# Shaping a minibinder against a bacterial four-helix bundle

The starting design is an 83-residue minibinder that lays its first helix across the target, a bacterial four-helix bundle protein. Its second helix meets the target's C-terminal region, and its third reaches the N-terminus.

Target sequence: METVKSYRDLKVWQRAMDLAVAAYELTRGFPRDEQFGLTSQIRRATVSTAANIAEGYGRSTKGAYLSFLRIAQGSLKEVETHLILATRVSVCTETATKPLLEETDELGRMLRALIVRLEQHVDR

Starting sequence: SRSLADLDGRELITFIIFPFLWLIEYADEFSPETKKEFEKREKMFHKLMDKVADNGGPDSKEAEKLYKKLQKLYKRYKKEKKQ

Backbone model:
Amino acid sequence: METVKSYRDLKVWQRAMDLAVAAYELTRGFPRDEQFGLTSQIRRATVSTAANIAEGYGRSTKGAYLSFLRIAQGSLKEVETHLILATRVSVCTETATKPLLEETDELGRMLRALIVRLEQHVDR
Amino acid sequence: SRSLADLDGRELITFIIFPFLWLIEYADEFSPETKKEFEKREKMFHKLMDKVADNGGPDSKEAEKLYKKLQKLYKRYKKEKKQ
């Protein structure tokens, strides 16, 4: 399949990149004193999600790729935590974070679906 | 750019694992017949992956067979979706 040759063809990667873009847009409005705080942490975690989905591209086994998908899951939990915290400390509104939190939940479900199917072994 | 017969671990990821992941992402949209075929290819996929894990590399004939079956599923799904 010419169109399915890399991680760029996966919906999960494409949506992780979209989440990262949305996080950059959201955090652009954050106070300047968060530049090395919540702004940096949210951007790093969303980029890490996409990067870890991609990192498996260079690995030789499904077990190695699974490890990177699980790291991406952890990065999504960081995104969730930082977005909730940003609302609780009044850096942004709950209305502003709601669509990103919904996408984070959906990405988590997509990653879990891939992991569940990849974890299977033929041992019957 | 390499032929499938020269698969290494990275090309195994590219030609087998990513197409399989792509098919997982669209499995809810499959017709019953396509889903049945996908489940057969899923068993082939895990047999190949277990052999790769045990032997350190792909069996090139088995890998090429699975690649062709995954391509067939991809094309079938795309044709069904256009209709």
């Amino acid at each position: 399949m010419e169109t399915v040759k890399s991680y760029r063809d996966l919906k999960v990667w494409q949506r992780a990149m979209d989440l990262a873009v949305a996080a950059y847009e959201l955090t652009r409005g954050f106070p300047r004193d968060e530049q090395f705080g919540l702004t940096s942490q949210i951007r790093r975690a969303t980029v890490s999600t996409a990067a870890n989905i991609a990192e498996g591209y260079g690995r030789s086994t499904k077990g190695a790729y699974l490890s990177f998908l699980r790291i991406a899951q952890g990065s999504l939990k960081e995104v969730e935590t930082h977005l909730i915290l940003a609302t609780r400390v009044s850096v942004c509104t709950e209305t502003a974070t709601k669509p990103l939190l919904e996408e984070t939940d959906e990405l988590g479900r997509m990653l879990r679906a891939l992991i569940v199917r990849l974890e299977q072994h033929v041992d019957r | 750019s390499r032929s499938l017969a020269d698969l290494d671990g990275r090309e195994l990821i590219t030609f087998i694992i990513f197409p399989f992941l792509w098919l997982i992402e669209y499995a809810d949209e499959f017709s019953p017949e396509t889903k049945k075929e996908f489940e057969k290819r899923e068993k082939m996929f895990h047999k190949l992956m277990d052999k790769v894990a045990d032997n350190g590399g792909p069996d090139s004939k088995e890998a090429e067979k699975l690649y062709k079956k995954l391509q067939k599923l991809y094309k079938r799904y795309k044709k069904e979706k256009k209709q």

Binder Phe18, Leu21 and Ile24 cover a largely hydrophobic surface that includes target Leu10, Tyr57, Tyr65, Leu114 and Leu118. Around it, binder Glu25, His46 and Asp50 form hydrogen bonds.

All structures and binding outcomes here come from computation, not experiment. Each round mutates the parent sequence, the best design so far. Residues belong to the binder unless marked as the target's.

## The polar rim

Round 1 introduces p.Lys47His and p.Asp50Gln, giving a predicted loss. In the parent, Lys47 rests against target Val122, while Asp50 hydrogen-bonds to that residue's backbone and to target His121. The variant cannot be placed reliably. Losing the carboxylate may matter, but neither mutation is tested alone.

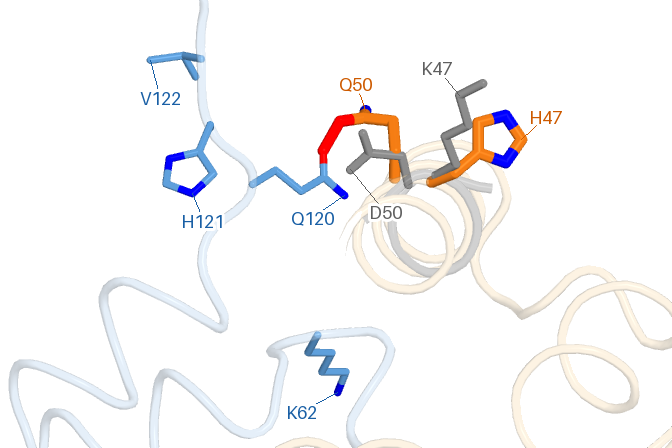
Mutations p.Lys47His and p.Asp50Gln near target His121 and Val122, with old side chains gray, new ones orange and target residues blue. Dashes in these pictures mark polar contacts in a single prediction; some don't hold up in repeat predictions, and the text doesn't count them.

Round 2 pairs p.Ile24Glu with p.Asp50Phe, and the result is a predicted loss. No dependable binding geometry emerges. Plausibly, glutamate is a poor substitute where Ile24 meets target Leu114 and Arg117, and phenylalanine cannot supply the hydrogen bonds of Asp50.

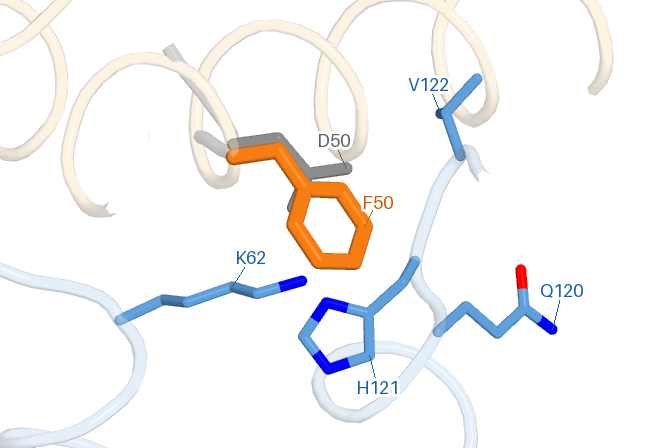
Mutation p.Asp50Phe, overlaid on the parent's pose, near target Lys62, His121 and Val122.

Round 3 makes p.Tyr26Arg, a predicted gain that becomes the parent sequence. Like the tyrosine, Arg26 lies against target Lys11, although this brings two positive charges close. Meanwhile, Glu29 gains a salt bridge to that lysine and Trp22 gains contact with target Asp9. These additions may outweigh the repulsion.

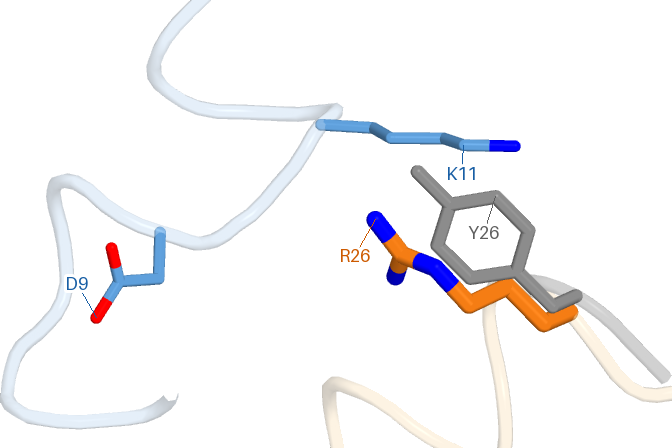
Mutation p.Tyr26Arg beside target Asp9 and Lys11.

Round 4 combines p.Trp22Phe and p.Lys79Arg for a predicted loss. The smaller ring keeps target Val4 but loses target Asp9, and Glu42 no longer nestles against target Arg117. Position 79 makes no stable contact in either form, so position 22 is the likelier cause.

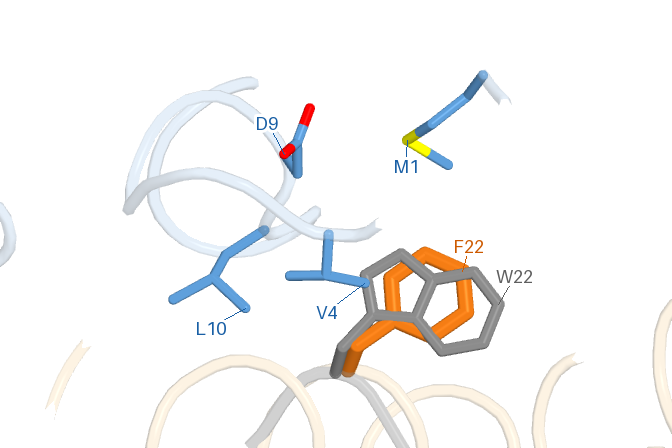
Mutation p.Trp22Phe near target Val4, Asp9 and Leu10.

In round 5, p.His46Leu produces a large predicted loss. His46 hydrogen-bonds to target Lys62 and to the backbone of target Arg117 and Gln120, while also touching target Leu118. With leucine, the binder has no reliable placement. Its side chain cannot form those bonds, suggesting that hydrophobic bulk is insufficient here.

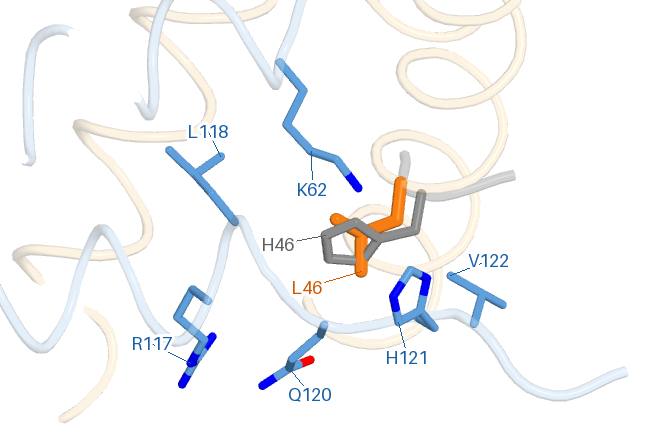
Mutation p.His46Leu among target Lys62, Arg117, Leu118 and Gln120.

## The hydrophobic center and its neighbors

Round 6 brings together p.Phe18Trp, p.Leu21Arg, p.Ile24Val and p.Gln71Val, with a large predicted loss. The parent's Leu21 sits among target Leu10, Tyr65, Leu114 and Leu118, where burying a charge is probably costly. However, the variant's position is uncertain, and the other mutations may contribute.

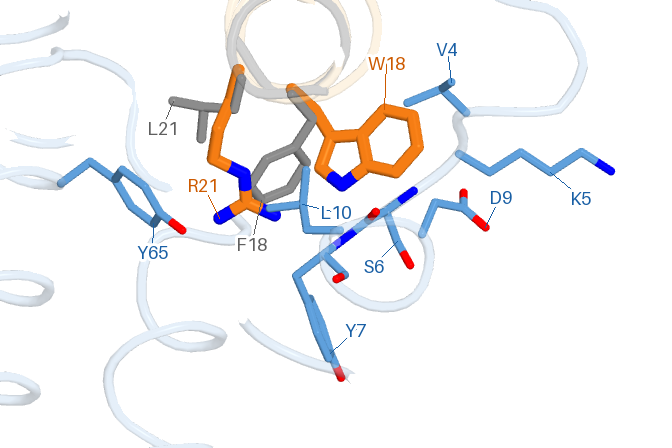
Mutations p.Phe18Trp and p.Leu21Arg, overlaid on the parent's pose, near target Tyr7, Leu10 and Tyr65.

Round 7 tests p.Ile13Thr, p.His46Phe, p.Met49Ala and p.Gln71Asn. A large predicted loss follows, without a trustworthy model of the complex. Removing the hydrogen-bonding ring of His46 could suffice, though the round also shortens side chains that meet target Arg59 and Lys62.

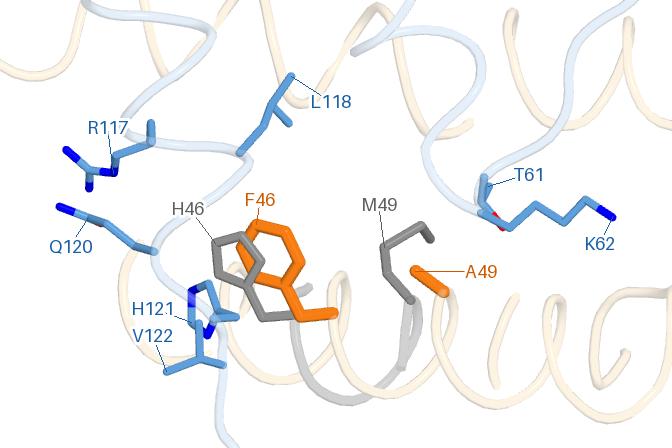
Mutations p.His46Phe and p.Met49Ala near target Lys62, Leu118 and Gln120.

Round 8, with p.Leu21Ala and p.Lys78Phe, yields a predicted loss. Alanine only grazes target Leu10 and Leu114, and no longer reaches target Tyr65 or Leu118. Trp22 and Ile24 pick up contacts, while Tyr74 loses a hydrogen bond to target Thr3. Since position 78 has no lasting contact, an underfilled center is the simplest reading.

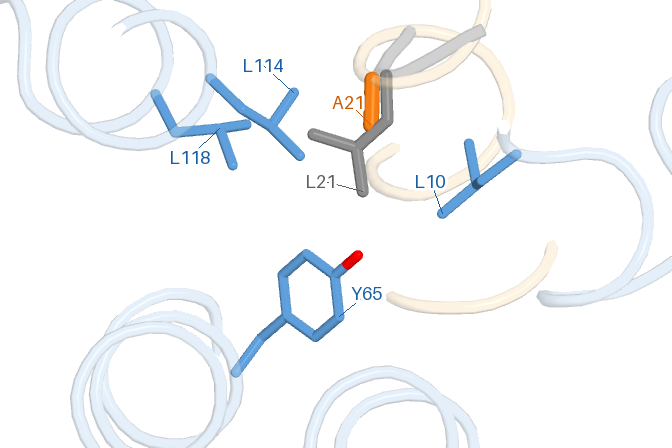
Mutation p.Leu21Ala among target Leu10, Tyr65, Leu114 and Leu118.

Round 9 applies p.Phe18Tyr, p.Glu25Ala, p.Glu42Asp and p.His46Asn, and the predicted loss is large. In the parent, Glu25 hydrogen-bonds to the backbone of target Lys11 and Val12, and Glu42 forms a salt bridge with target Arg117. With several anchors altered and no reliable complex, the cause cannot be singled out.

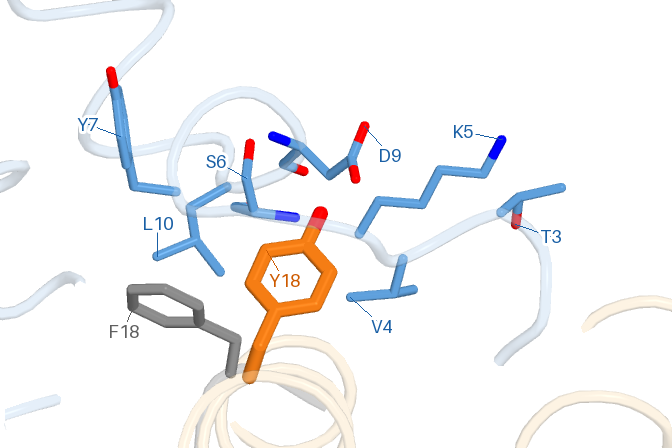
Mutation p.Phe18Tyr, overlaid on the parent's pose, near target Ser6, Tyr7 and Leu10.

Round 10 introduces p.Thr14Asn, p.Ile24Ala, p.Arg26Tyr and p.Tyr74His, giving a large predicted loss. The binding geometry is unresolved. Reversing round 3 may contribute, as may trimming Ile24 beside target Leu114 or replacing Tyr74, which contacts target Met1, Thr3 and Val4.

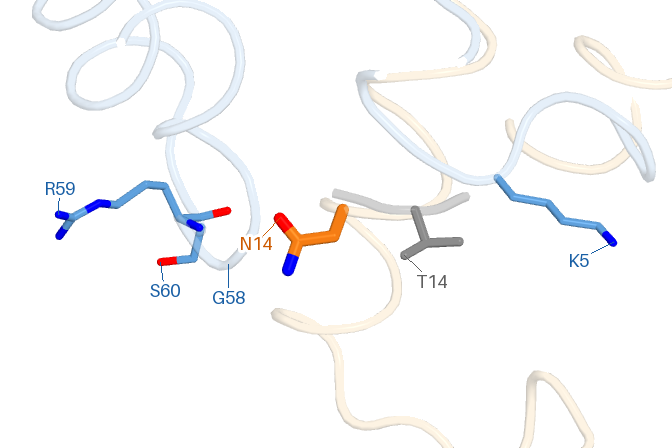
Mutation p.Thr14Asn, overlaid on the parent's pose, near target Lys5, Gly58 and Arg59.

In round 11, p.Leu21Tyr and p.Phe45Leu lead to a large predicted loss. Both original side chains touch target Leu118, and the variant finds no convincing fit. Tyrosine may crowd the center while the smaller residue at 45 withdraws support.

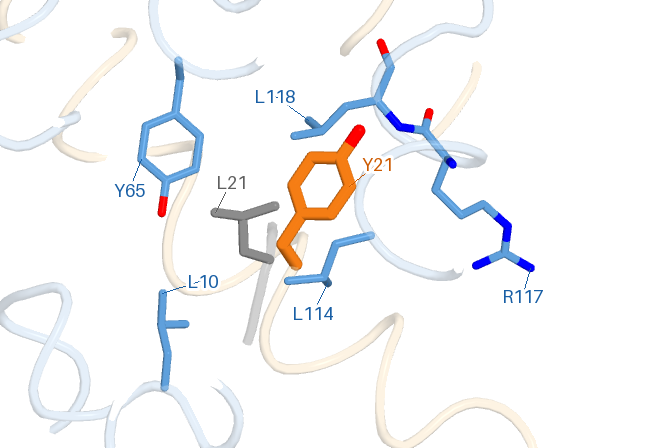
Mutation p.Leu21Tyr, overlaid on the parent's pose, among target Leu10, Tyr65, Leu114 and Leu118.

## The target's loops and helix ends

Round 12 makes p.Trp22Phe alone, for a predicted loss. This time phenylalanine retains contact with both target Val4 and target Asp9, but the hydrogen bond from Tyr74 to target Thr3 disappears. The result isolates a preference for tryptophan that the local contacts do not explain.

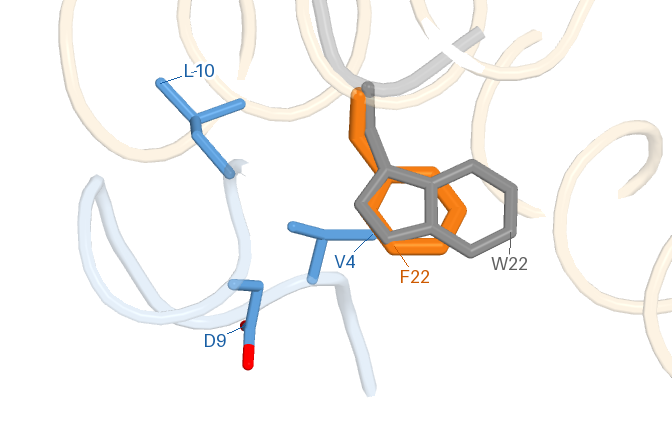
Mutation p.Trp22Phe beside target Val4, Asp9 and Leu10.

Round 13 combines p.Thr14Asn, p.Lys43Ile, p.Ala53Asp and p.Lys78Phe. The outcome is a predicted gain, and all four enter the parent sequence. Whereas Thr14 only brushes target Val4 and Lys5, Asn14 settles against target Tyr57. Ile43 firms up a marginal contact with target Val122, and Asp53 newly reaches target Thr61. Phe78 has no steady partner.

Elsewhere, Tyr74 trades its bond to target Thr3 for contact with target Glu2, and Glu42 loses its packing against target Arg117. The added contacts may together explain the gain. Asn14 and Phe78 also appear in earlier losing variants, a reminder that a combination's outcome does not judge each member.

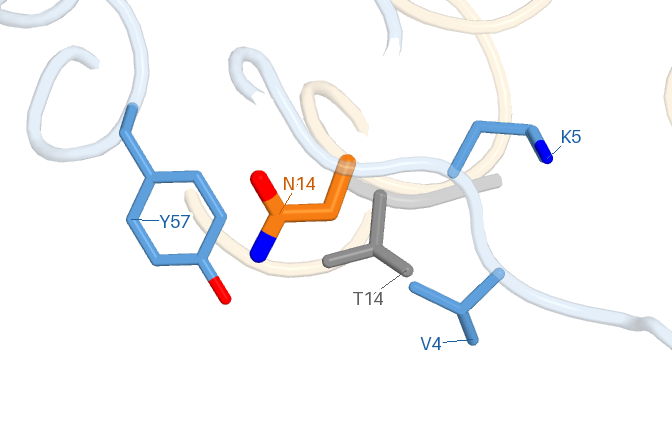
Mutation p.Thr14Asn near target Val4, Lys5 and Tyr57.

Round 14 pairs p.Ile13Ser with p.Phe18Leu for a predicted gain, and both are carried forward. Leu18 keeps the phenylalanine's contacts with target Ser6, Leu10 and Tyr57 but gives up target Tyr7 and Tyr65. Position 13 remains marginal, while Asp50 gains a salt bridge to target Lys62. Smaller side chains may let the binder seat differently, though neither mutation can take sole credit.

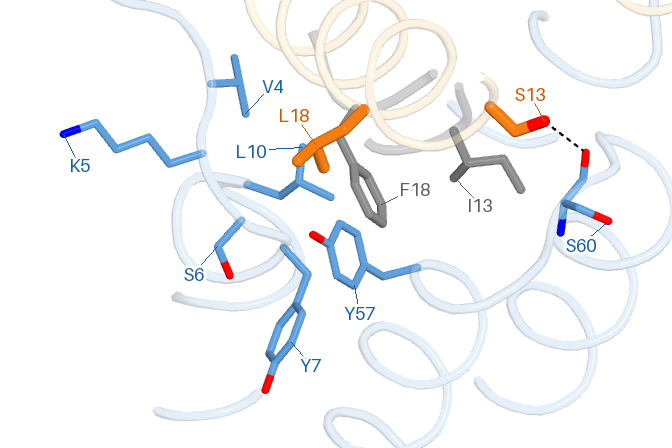
Mutations p.Phe18Leu and p.Ile13Ser near target Ser6, Leu10 and Tyr57.

Round 15 tests p.Ser13His and p.His46Thr, with a large predicted loss. Where serine only skims target Arg59, His13 contacts target Tyr57, Gly58 and Tyr65 and bonds to the glycine's backbone. Glu42 and Asp54 also gain polar contacts. Thr46, however, touches target Gln120, His121 and Val122 without the histidine's hydrogen bonds, and Phe20 loses target Leu118. The new contacts apparently cannot replace that anchoring.

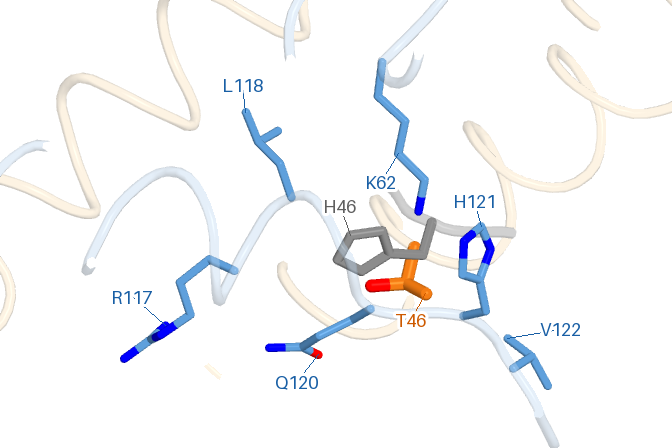
Mutation p.His46Thr among target Lys62, Arg117, Gln120 and His121.

Round 16 applies p.Arg10Gln, p.Glu25Arg, p.Arg26Lys and p.Val52Ala, and a large predicted loss results. The variant cannot be positioned with certainty. Arg10 and Val52 are peripheral in the parent, so suspicion falls on reversing the charge of Glu25 beside target Lys11, perhaps compounded by replacing Arg26.

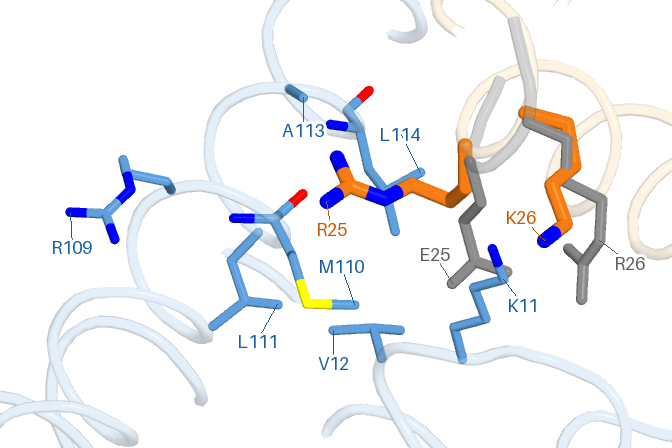
Mutations p.Glu25Arg and p.Arg26Lys, overlaid on the parent's pose, near target Lys11 and Val12.

## The whole interface

The best design comes from round 14 and shows a large predicted gain over the start, with a confidently modelled interface. It carries p.Ile13Ser, p.Thr14Asn, p.Phe18Leu, p.Tyr26Arg, p.Lys43Ile, p.Ala53Asp and p.Lys78Phe.

Final sequence: SRSLADLDGRELSNFIILPFLWLIERADEFSPETKKEFEKREIMFHKLMDKVDDNGGPDSKEAEKLYKKLQKLYKRYFKEKKQ

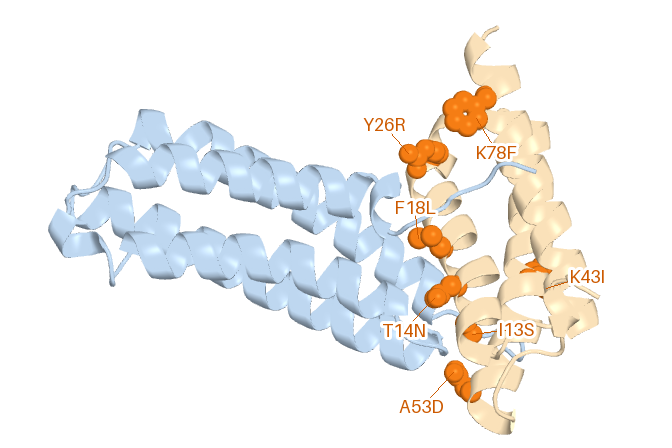
The final complex, with the target pale blue, the binder pale orange and side chains that differ from the start as orange spheres.

The predictions favor medium-sized aliphatic side chains at the center, with Leu18, Leu21 and Ile24 covering the surface around target Leu10 and Leu114. Aromatics flank them: Phe20 and Phe45 against target Leu118, and Trp22 and Tyr74 along the target's N-terminal stretch.

At the rim, they favor hydrogen-bonding His46, acidic Glu42 and Asp50 facing target Arg117 and Lys62, and Glu25, Arg26 and Glu29 around target Lys11. Single mutations support His46, Trp22 and Arg26; the other preferences rest on combined mutations or modelled contacts.

The predictions argue most clearly against replacing His46, and also against shrinking Trp22. More tentatively, they disfavor enlarging position 18, putting a tiny, bulky or charged residue at 21, shortening or charging Ile24, and removing the acids at 25 and 50.